Fitting a nanobody to a mixed surface on bacterial thymidine kinase

A surface that interleaves charged and nonpolar side chains makes two demands of a binder: polar groups need partners to replace the water they lose, and nonpolar patches need close cover. This site on bacterial thymidine kinase poses that problem across helices, strands and loops, and the binder is a nanobody of 119 residues. All structures and binding outcomes here come from computation, and none is a measurement.

The target sequence is MAKLYFRYGVMGSSKTANALMVRYNYEERGQEALLVKPAIDQRDGARFVASRAGLSNPCIYFSDLRAMSPEELKPYACVIVDEAQFLSKEEVQYLTHLVDDLNLPVICYGLRADFRGDLFPGSQELLSCADIIEEIKTICWCGKKATCNARFDAQGHVLKEGEQVVLGANDQYIGLCRKHWKEGNLGPDWRKTLPGEAE

The starting nanobody is QVKLQESGGGLVQPGESLTLSCAVSVRISRIVEMGWYRQAPGKQREMVASIKRSGRTLYLDSVKGRFTVSRDNTKNTVKLQMNSLKPEDTAIYYCNANVAERGEFYNYWGQGTQVTVSS

In silico complex, binder last:
């Protein structure tokens, strides 16, 4: 029986890399996984999903998925949704339809909460209705589990206020444990953990 | 290592047809998905059509019924038949190949071919 999965992690937990490995595993078995993202996320190029390591894959938008008939969907082994935190309640409910009525597994990847500590809309609905909820674990600089997303400016100041989604922002994000997120403490070597900043 | 070369672009009148072709320098059997993408000046690159190793196709809604993508695994080519062309189809068209190798996916792009449909 098909299930709806929500696999969440903080920034830096390799969520997109996990999603692409699932696609890879299906393709290695001669099966096809349909990779989907919300249209709001166009920073990786239209209809592409890219990891921080620069690897990218073609995908479709959620609106493209919505336009597919059951006959077009039937041959797929699963649907993989990246950046699922950006989905609306109605869009998540549509995914439950694919699972329940088309017996099509759906695996959603995304953040749980934003840098302010507030749930994203898609994450809130997925936490309510997904059959299986899994954390993609990573660690804070201190060695404890990272559970919070911290947004920080070019000077290393951790931000706690602002819009949930800011397109084109220069700010960086990192996963922290709750203690260090509260303190705004990025650790002693935070510049060395950034892509392109290590020397 | 993998190289893609598009051909078949040009200037046409509305309602006319063009066939784009993309030659691939490696065995096409290693390619999981091939596709055609287009980019008009000042716009983001968008997927037009794709074809999976299985032959399964996907199309942008605005080209469905007018465009057909096909793949010849033995000739290492992918083609895009474009019928009933409209001025809004004017763009540079790029061929893309998504290749699975050593546990990872890689994307290769052609240099693009211009399609212009006069207004």
């Amino acid at each position: 029986m098909a299930k709806l999965y929500f696999r969440y992690g903080v920034m830096g937990s390799s969520k997109t890399a996990n999603a692409l490995m699932v696609r890879y595993n299906y393709e290695e078995r001669g099966q096809e996984a349909l990779l989907v993202k919300p249209a709001i996320d166009q920073r990786d190029g239209a209809r592409f999903v890219a990891s921080r390591a620069g690897l990218s894959n073609p995908c479709i938008y959620f609106s493209d998925l919505r336009a597919m008939s059951p006959e077009e969907l039937k041959p797929y082994a699963c649907v993989i949704v990246d950046e699922a935190q950006f989905l609306s309640k109605e869009e998540v409910q549509y995914l439950t339809h694919l699972v329940d009525d088309l017996n099509l597994p759906v695996i959603c990847y995304g953040l749980r909460a934003d840098f302010r500590g507030d749930l994203f809309p898609g994450s809130q609905e997925l936490l309510s209705c997904a059959d299986i909820i899994e954390e993609i674990k990573t660690i804070c600089w201190c060695g404890k589990k990272a559970t919070c997303n911290a947004r920080f400016d070019a000077q290393g100041h951790v931000l706690k206020e602002g819009e949930q989604v800011v397109l084109g922002a220069n700010d960086q994000y990192i996963g922290l444990c709750r203690k260090h997120w509260k303190e705004g403490n990025l650790g002693p070597d935070w510049r060395k953990t950034l892509p392109g900043e290590a020397e | 290592q993998v190289k893609l070369q598009e051909s078949g672009g040009g200037l046409v009148q509305p309602g006319e047809s063009l066939t784009l072709s993309c030659a691939v320098s490696v065995r096409i059997s290693r390619i999981v998905e091939m596709g055609w993408y287009r980019q008009a000046p000042g716009k983001q690159r968008e997927m037009v059509a794709s074809i999976k190793r299985s032959g399964r196709t996907l199309y942008l809604d605005s080209v469905k019924g007018r465009f057909t993508v096909s793949r010849d695994n033995t000739k290492n080519t992918v083609k895009l038949q474009m019928n009933s062309l409209k001025p809004e189809d004017t763009a540079i068209y790029y061929c893309n190949a998504n290749v699975a190798e050593r546990g990872e996916f890689y994307n290769y792009w052609g240099q693009g071919t211009q399609v212009t449909v006069s207004s």

Residues are numbered sequentially along each chain, with no antibody numbering scheme. Each mutant is made from the running best, initially the starting nanobody, and compared with it.

The first mutant has asparagine in place of Val32 and aspartate in place of Asn107, and is predicted to bind more weakly. In the starting design, CDR1's Val32 rests against the target's Glu27, while CDR3's Asn107 hydrogen-bonds to the target's Ser56, including its backbone. Aspartate lacks asparagine's hydrogen-bond donor, a possible cost, but the mutant has no reliable pose and the mutations cannot be separated.

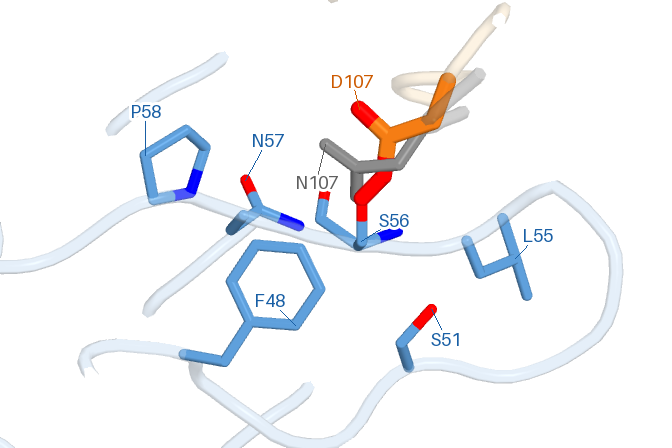
Aspartate in place of Asn107 near the target's Ser56 and Asn57, with the old side chain gray, the new one orange and target residues blue. Each close-up shows one of several predicted models, with close polar atoms joined by dashes; only those that persist from model to model count as bonds in the text.

Leucine in place of Ile28, asparagine in place of Val32 and arginine in place of Lys52 together increase predicted affinity. Leu28, like its predecessor, makes no lasting contact. Asn32 turns simple packing against the target's Glu27 into a hydrogen bond. In CDR2, Arg52 remains near the like-charged Arg23 of the target and loses lysine's contact with Tyr76, but adds a salt bridge to Glu27 and a hydrogen bond to the Ala33 backbone. Better pairing of Glu27 plausibly helps, though no mutation earns individual credit. All three enter the running best.

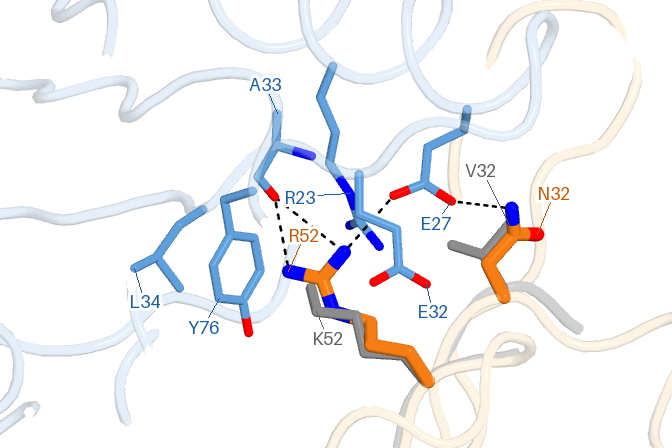
Arginine in place of Lys52 and asparagine in place of Val32, near the target's Arg23, Glu27 and Glu32.

With arginine in place of Ser54, the nanobody is far less likely to bind, by the model. This CDR2 serine hydrogen-bonds to the target's Glu32. Arginine would complement that charge, yet no dependable pose emerges, suggesting that size matters more here.

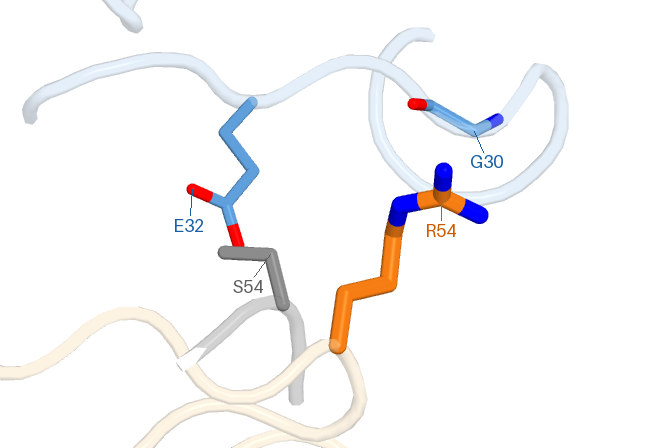
Arginine in place of Ser54, beside the target's Gly30 and Glu32.

Isoleucine in place of Glu33 ranks higher and is kept. This CDR1 position gives up a salt bridge with the target's Arg23 and now packs against Pro58, while the binder's Arg52 gains contact with the target's Tyr76. A charged group is costly to strip of water, so nonpolar cover for the proline may be worth more than the ion pair.

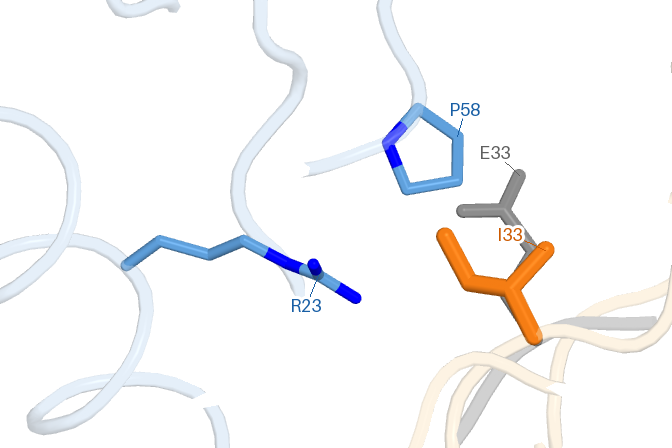
Isoleucine in place of Glu33, with the target's Arg23 and Pro58.

Predicted affinity falls steeply with proline in place of Phe105. The CDR3 phenylalanine lies against the target's Arg23, Tyr24, Glu27 and Asn57. Proline removes that broad ring and constrains the backbone, either of which could explain why the model cannot place the mutant with confidence.

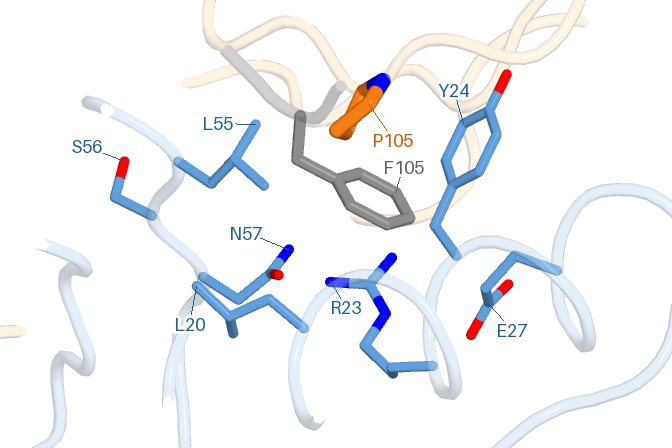
Proline in place of Phe105, near the target's Arg23, Tyr24, Glu27 and Asn57.

A mutant with tyrosine in place of Asn32, phenylalanine in place of Ser54 and tyrosine in place of Phe105 ranks far lower. The original residues hydrogen-bond to the target's Glu27, hydrogen-bond to its Glu32 and pack around its Tyr24, respectively. All three grow, so crowding is possible, but without a trustworthy pose the cause stays open.

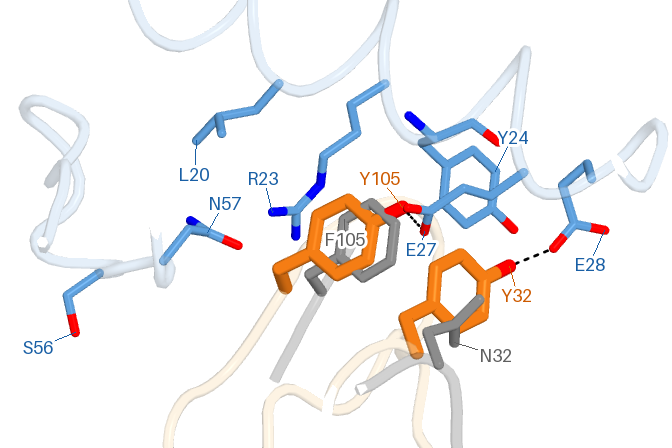
Tyrosine in place of both Phe105 and Asn32, near the target's Arg23, Tyr24 and Glu27.

Phenylalanine in place of Leu58, aspartate in place of Glu104 and tyrosine in place of Phe105 give much weaker predicted binding, again with no settled pose. Beforehand, CDR2's Leu58 touches the target's Met68 and CDR3's Glu104 touches its Leu55. Tyr105 is shared with the preceding mutant, which casts suspicion on its added hydroxyl without isolating it.

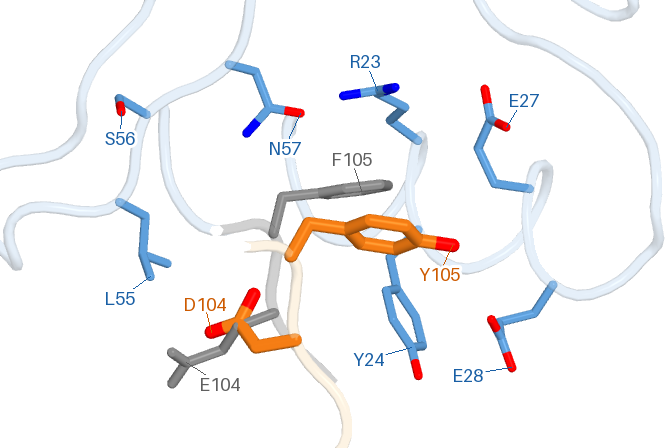
Tyrosine in place of Phe105 and aspartate in place of Glu104, overlaid on the earlier pose near the target's Tyr24 and Leu55.

With leucine in place of Arg56, the nanobody is predicted to bind more tightly, and this becomes the running best. The CDR2 arginine forms a salt bridge with the target's Glu32 and packs against Pro75 and Tyr76. Leucine touches all three without the charge, which suggests that nonpolar packing is what this position needs.

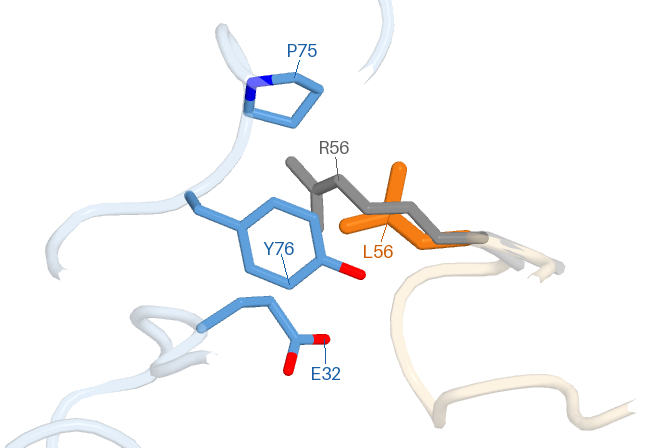
Leucine in place of Arg56, against the target's Glu32, Pro75 and Tyr76.

Valine in place of Ile31 and tyrosine in place of Glu104 raise predicted affinity, and both are carried forward. Neither residue at CDR1 position 31 holds a steady contact. Glu104 by now only grazes the target's Tyr24 and Ser51, whereas tyrosine settles against Ala17, Leu20, Met21 and Leu55. Covering this hydrophobic patch is the likelier source of the gain, though it is not tested alone.

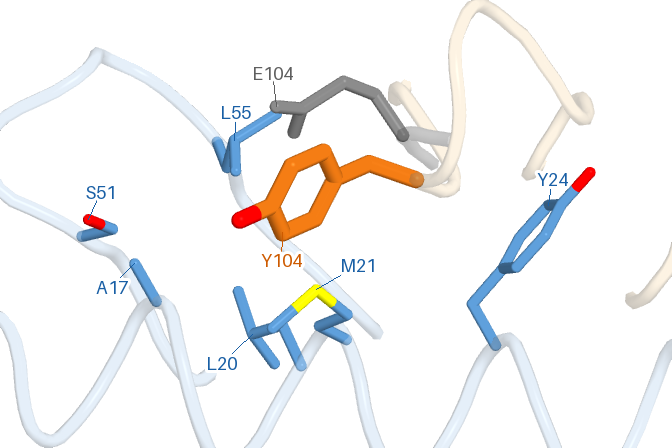
Tyrosine in place of Glu104, among the target's Ala17, Leu20, Met21 and Leu55.

Glutamine in place of Asn32 makes binding far less likely, by the model. Asparagine at this stage hydrogen-bonds to the target's Arg23 and Glu27, while glutamine scarcely contacts either. The binder's Arg52 also loses its salt bridge to Glu27, and its Arg53 a hydrogen bond to that residue's backbone. One extra methylene apparently puts the network out of register.

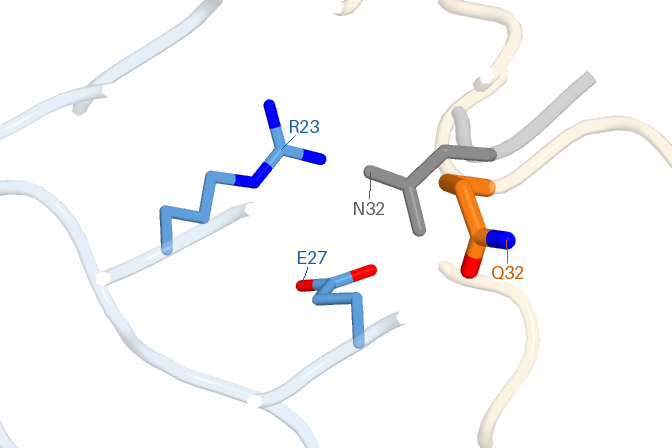
Glutamine in place of Asn32, beside the target's Arg23 and Glu27.

Glutamine in place of Asn96, combined with methionine in place of Asn107, ranks lower. CDR3 position 96 only brushes the target in either form. Methionine packs against the target's Phe48, Ser56, Asn57 and Pro58 but forfeits asparagine's hydrogen bonds to Ser56. As with the first mutant, this hints that the amide matters, though an accompanying mutation clouds the inference.

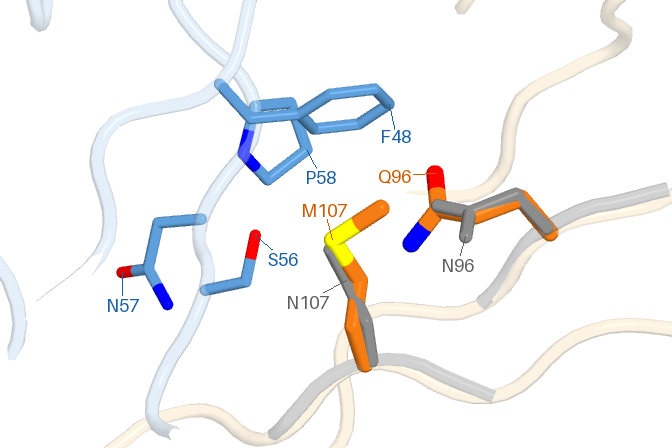
Methionine in place of Asn107 and glutamine in place of Asn96, near the target's Phe48, Ser56 and Pro58.

Lysine in place of Phe105 sharply decreases predicted affinity. Phenylalanine here packs against the target's Arg23, Tyr24, Glu27 and Glu28, and its backbone hydrogen-bonds to Asn57. Lysine could keep that backbone bond yet yields no reliable pose, so the ring itself seems important.

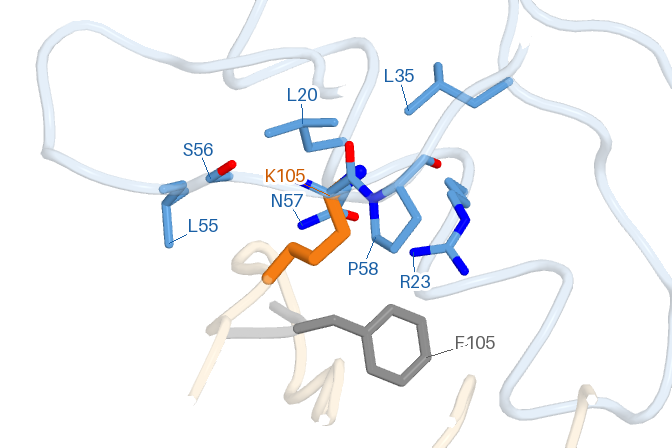
Lysine in place of Phe105, overlaid on the earlier pose near the target's Leu20, Arg23 and Asn57.

The mutant with tyrosine in place of Ser54 is predicted to bind more weakly. It trades the hydrogen bond to the target's Glu32 for packing on Gly30, and the binder's Asn32 loses its bond to the target's Arg23. Taken with the arginine result, this points to a preference for a small polar residue.

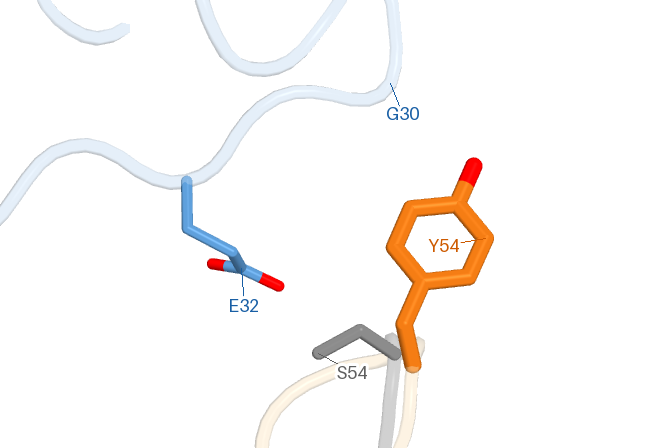
Tyrosine in place of Ser54, beside the target's Gly30 and Glu32.

Isoleucine in place of Thr57 ranks higher and joins the running best. Neither residue at this CDR2 position contacts the target steadily, so direct contacts do not explain the result. Elsewhere, the framework's Glu46 and Met47 engage the target's loop at Gly45 and Arg47, and Arg52 is no longer near the target's like-charged Arg23. The effect may be indirect.

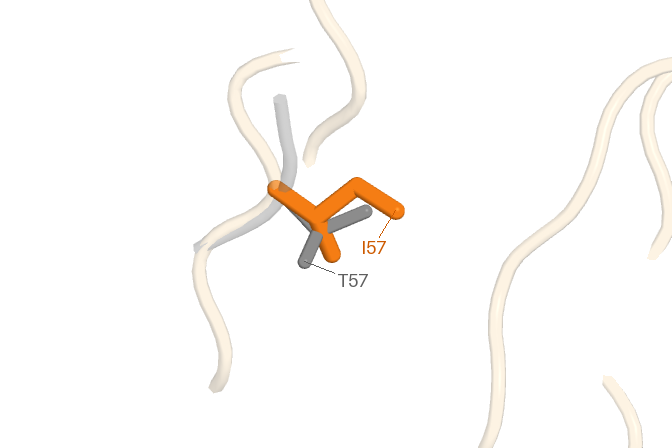
Isoleucine in place of Thr57, with the old binder overlaid on the new pose and no target residue close enough to draw.

Predicted affinity decreases with tyrosine in place of Ile33, tyrosine in place of Asn96 and tryptophan in place of Tyr104. Tyr33 keeps contact with the target's Pro58, and Tyr96 newly reaches Phe48 and Pro58. Trp104 packs on Met21 and Leu55 but loses tyrosine's contact with Leu20 and its hydrogen bonds to Asn57 and the Ser56 backbone. Those losses may outweigh the added packing, although the three mutations are not separated.

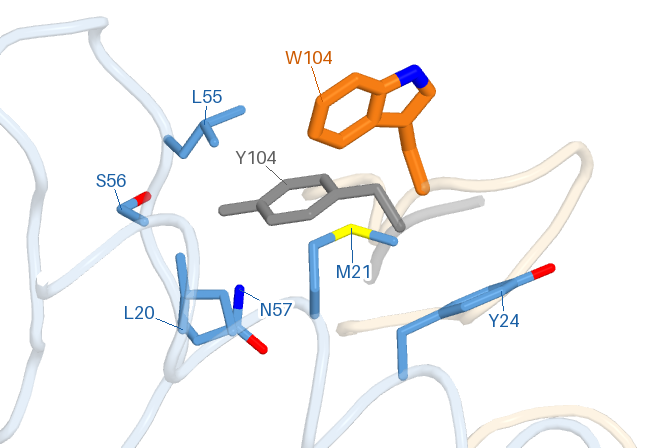
Tryptophan in place of Tyr104, near the target's Leu20, Met21, Leu55, Ser56 and Asn57.

The best design overall carries Leu28, Val31, Asn32, Ile33, Arg52, Leu56, Ile57 and Tyr104. It ranks far higher than the start, and its interface is predicted with confidence.

Its sequence is QVKLQESGGGLVQPGESLTLSCAVSVRLSRVNIMGWYRQAPGKQREMVASIRRSGLILYLDSVKGRFTVSRDNTKNTVKLQMNSLKPEDTAIYYCNANVAERGYFYNYWGQGTQVTVSS

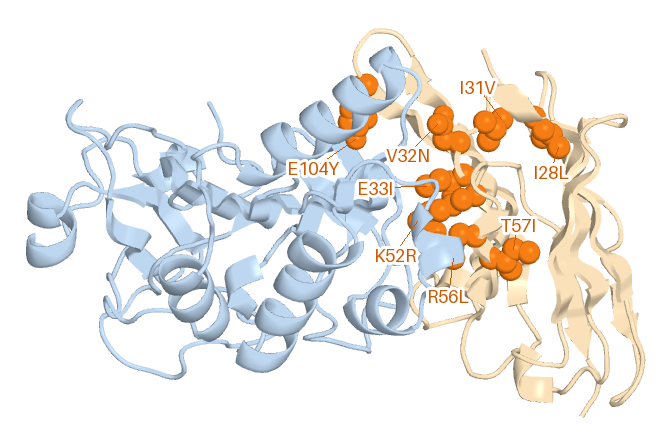
The final complex, with the target pale blue, the binder pale orange and side chains that differ from the start as orange spheres.

The predictions favor a CDR3 with Phe105 across the target's Arg23, Tyr24 and Glu27, Tyr104 on its Leu20 and Leu55, and probably Asn107 bonded to its Ser56. The target's acidic Glu27 and Glu32 suit precisely placed partners, with the binder's short Asn32 bonding to the former and its Arg53 pairing with both. Binder position 54 does best as a small serine, which ends up hydrogen-bonded to the target's Tyr76. Aliphatic side chains are favored over the original charges at binder positions 33 and 56, which finally rest on the target's Pro58 and Met68, while the framework's Tyr37 and Trp109 cover its Phe48. The predictions discourage removing the ring at binder position 105, lengthening the amide at 32, adding bulk at 54, and assuming that every salt bridge is worth keeping.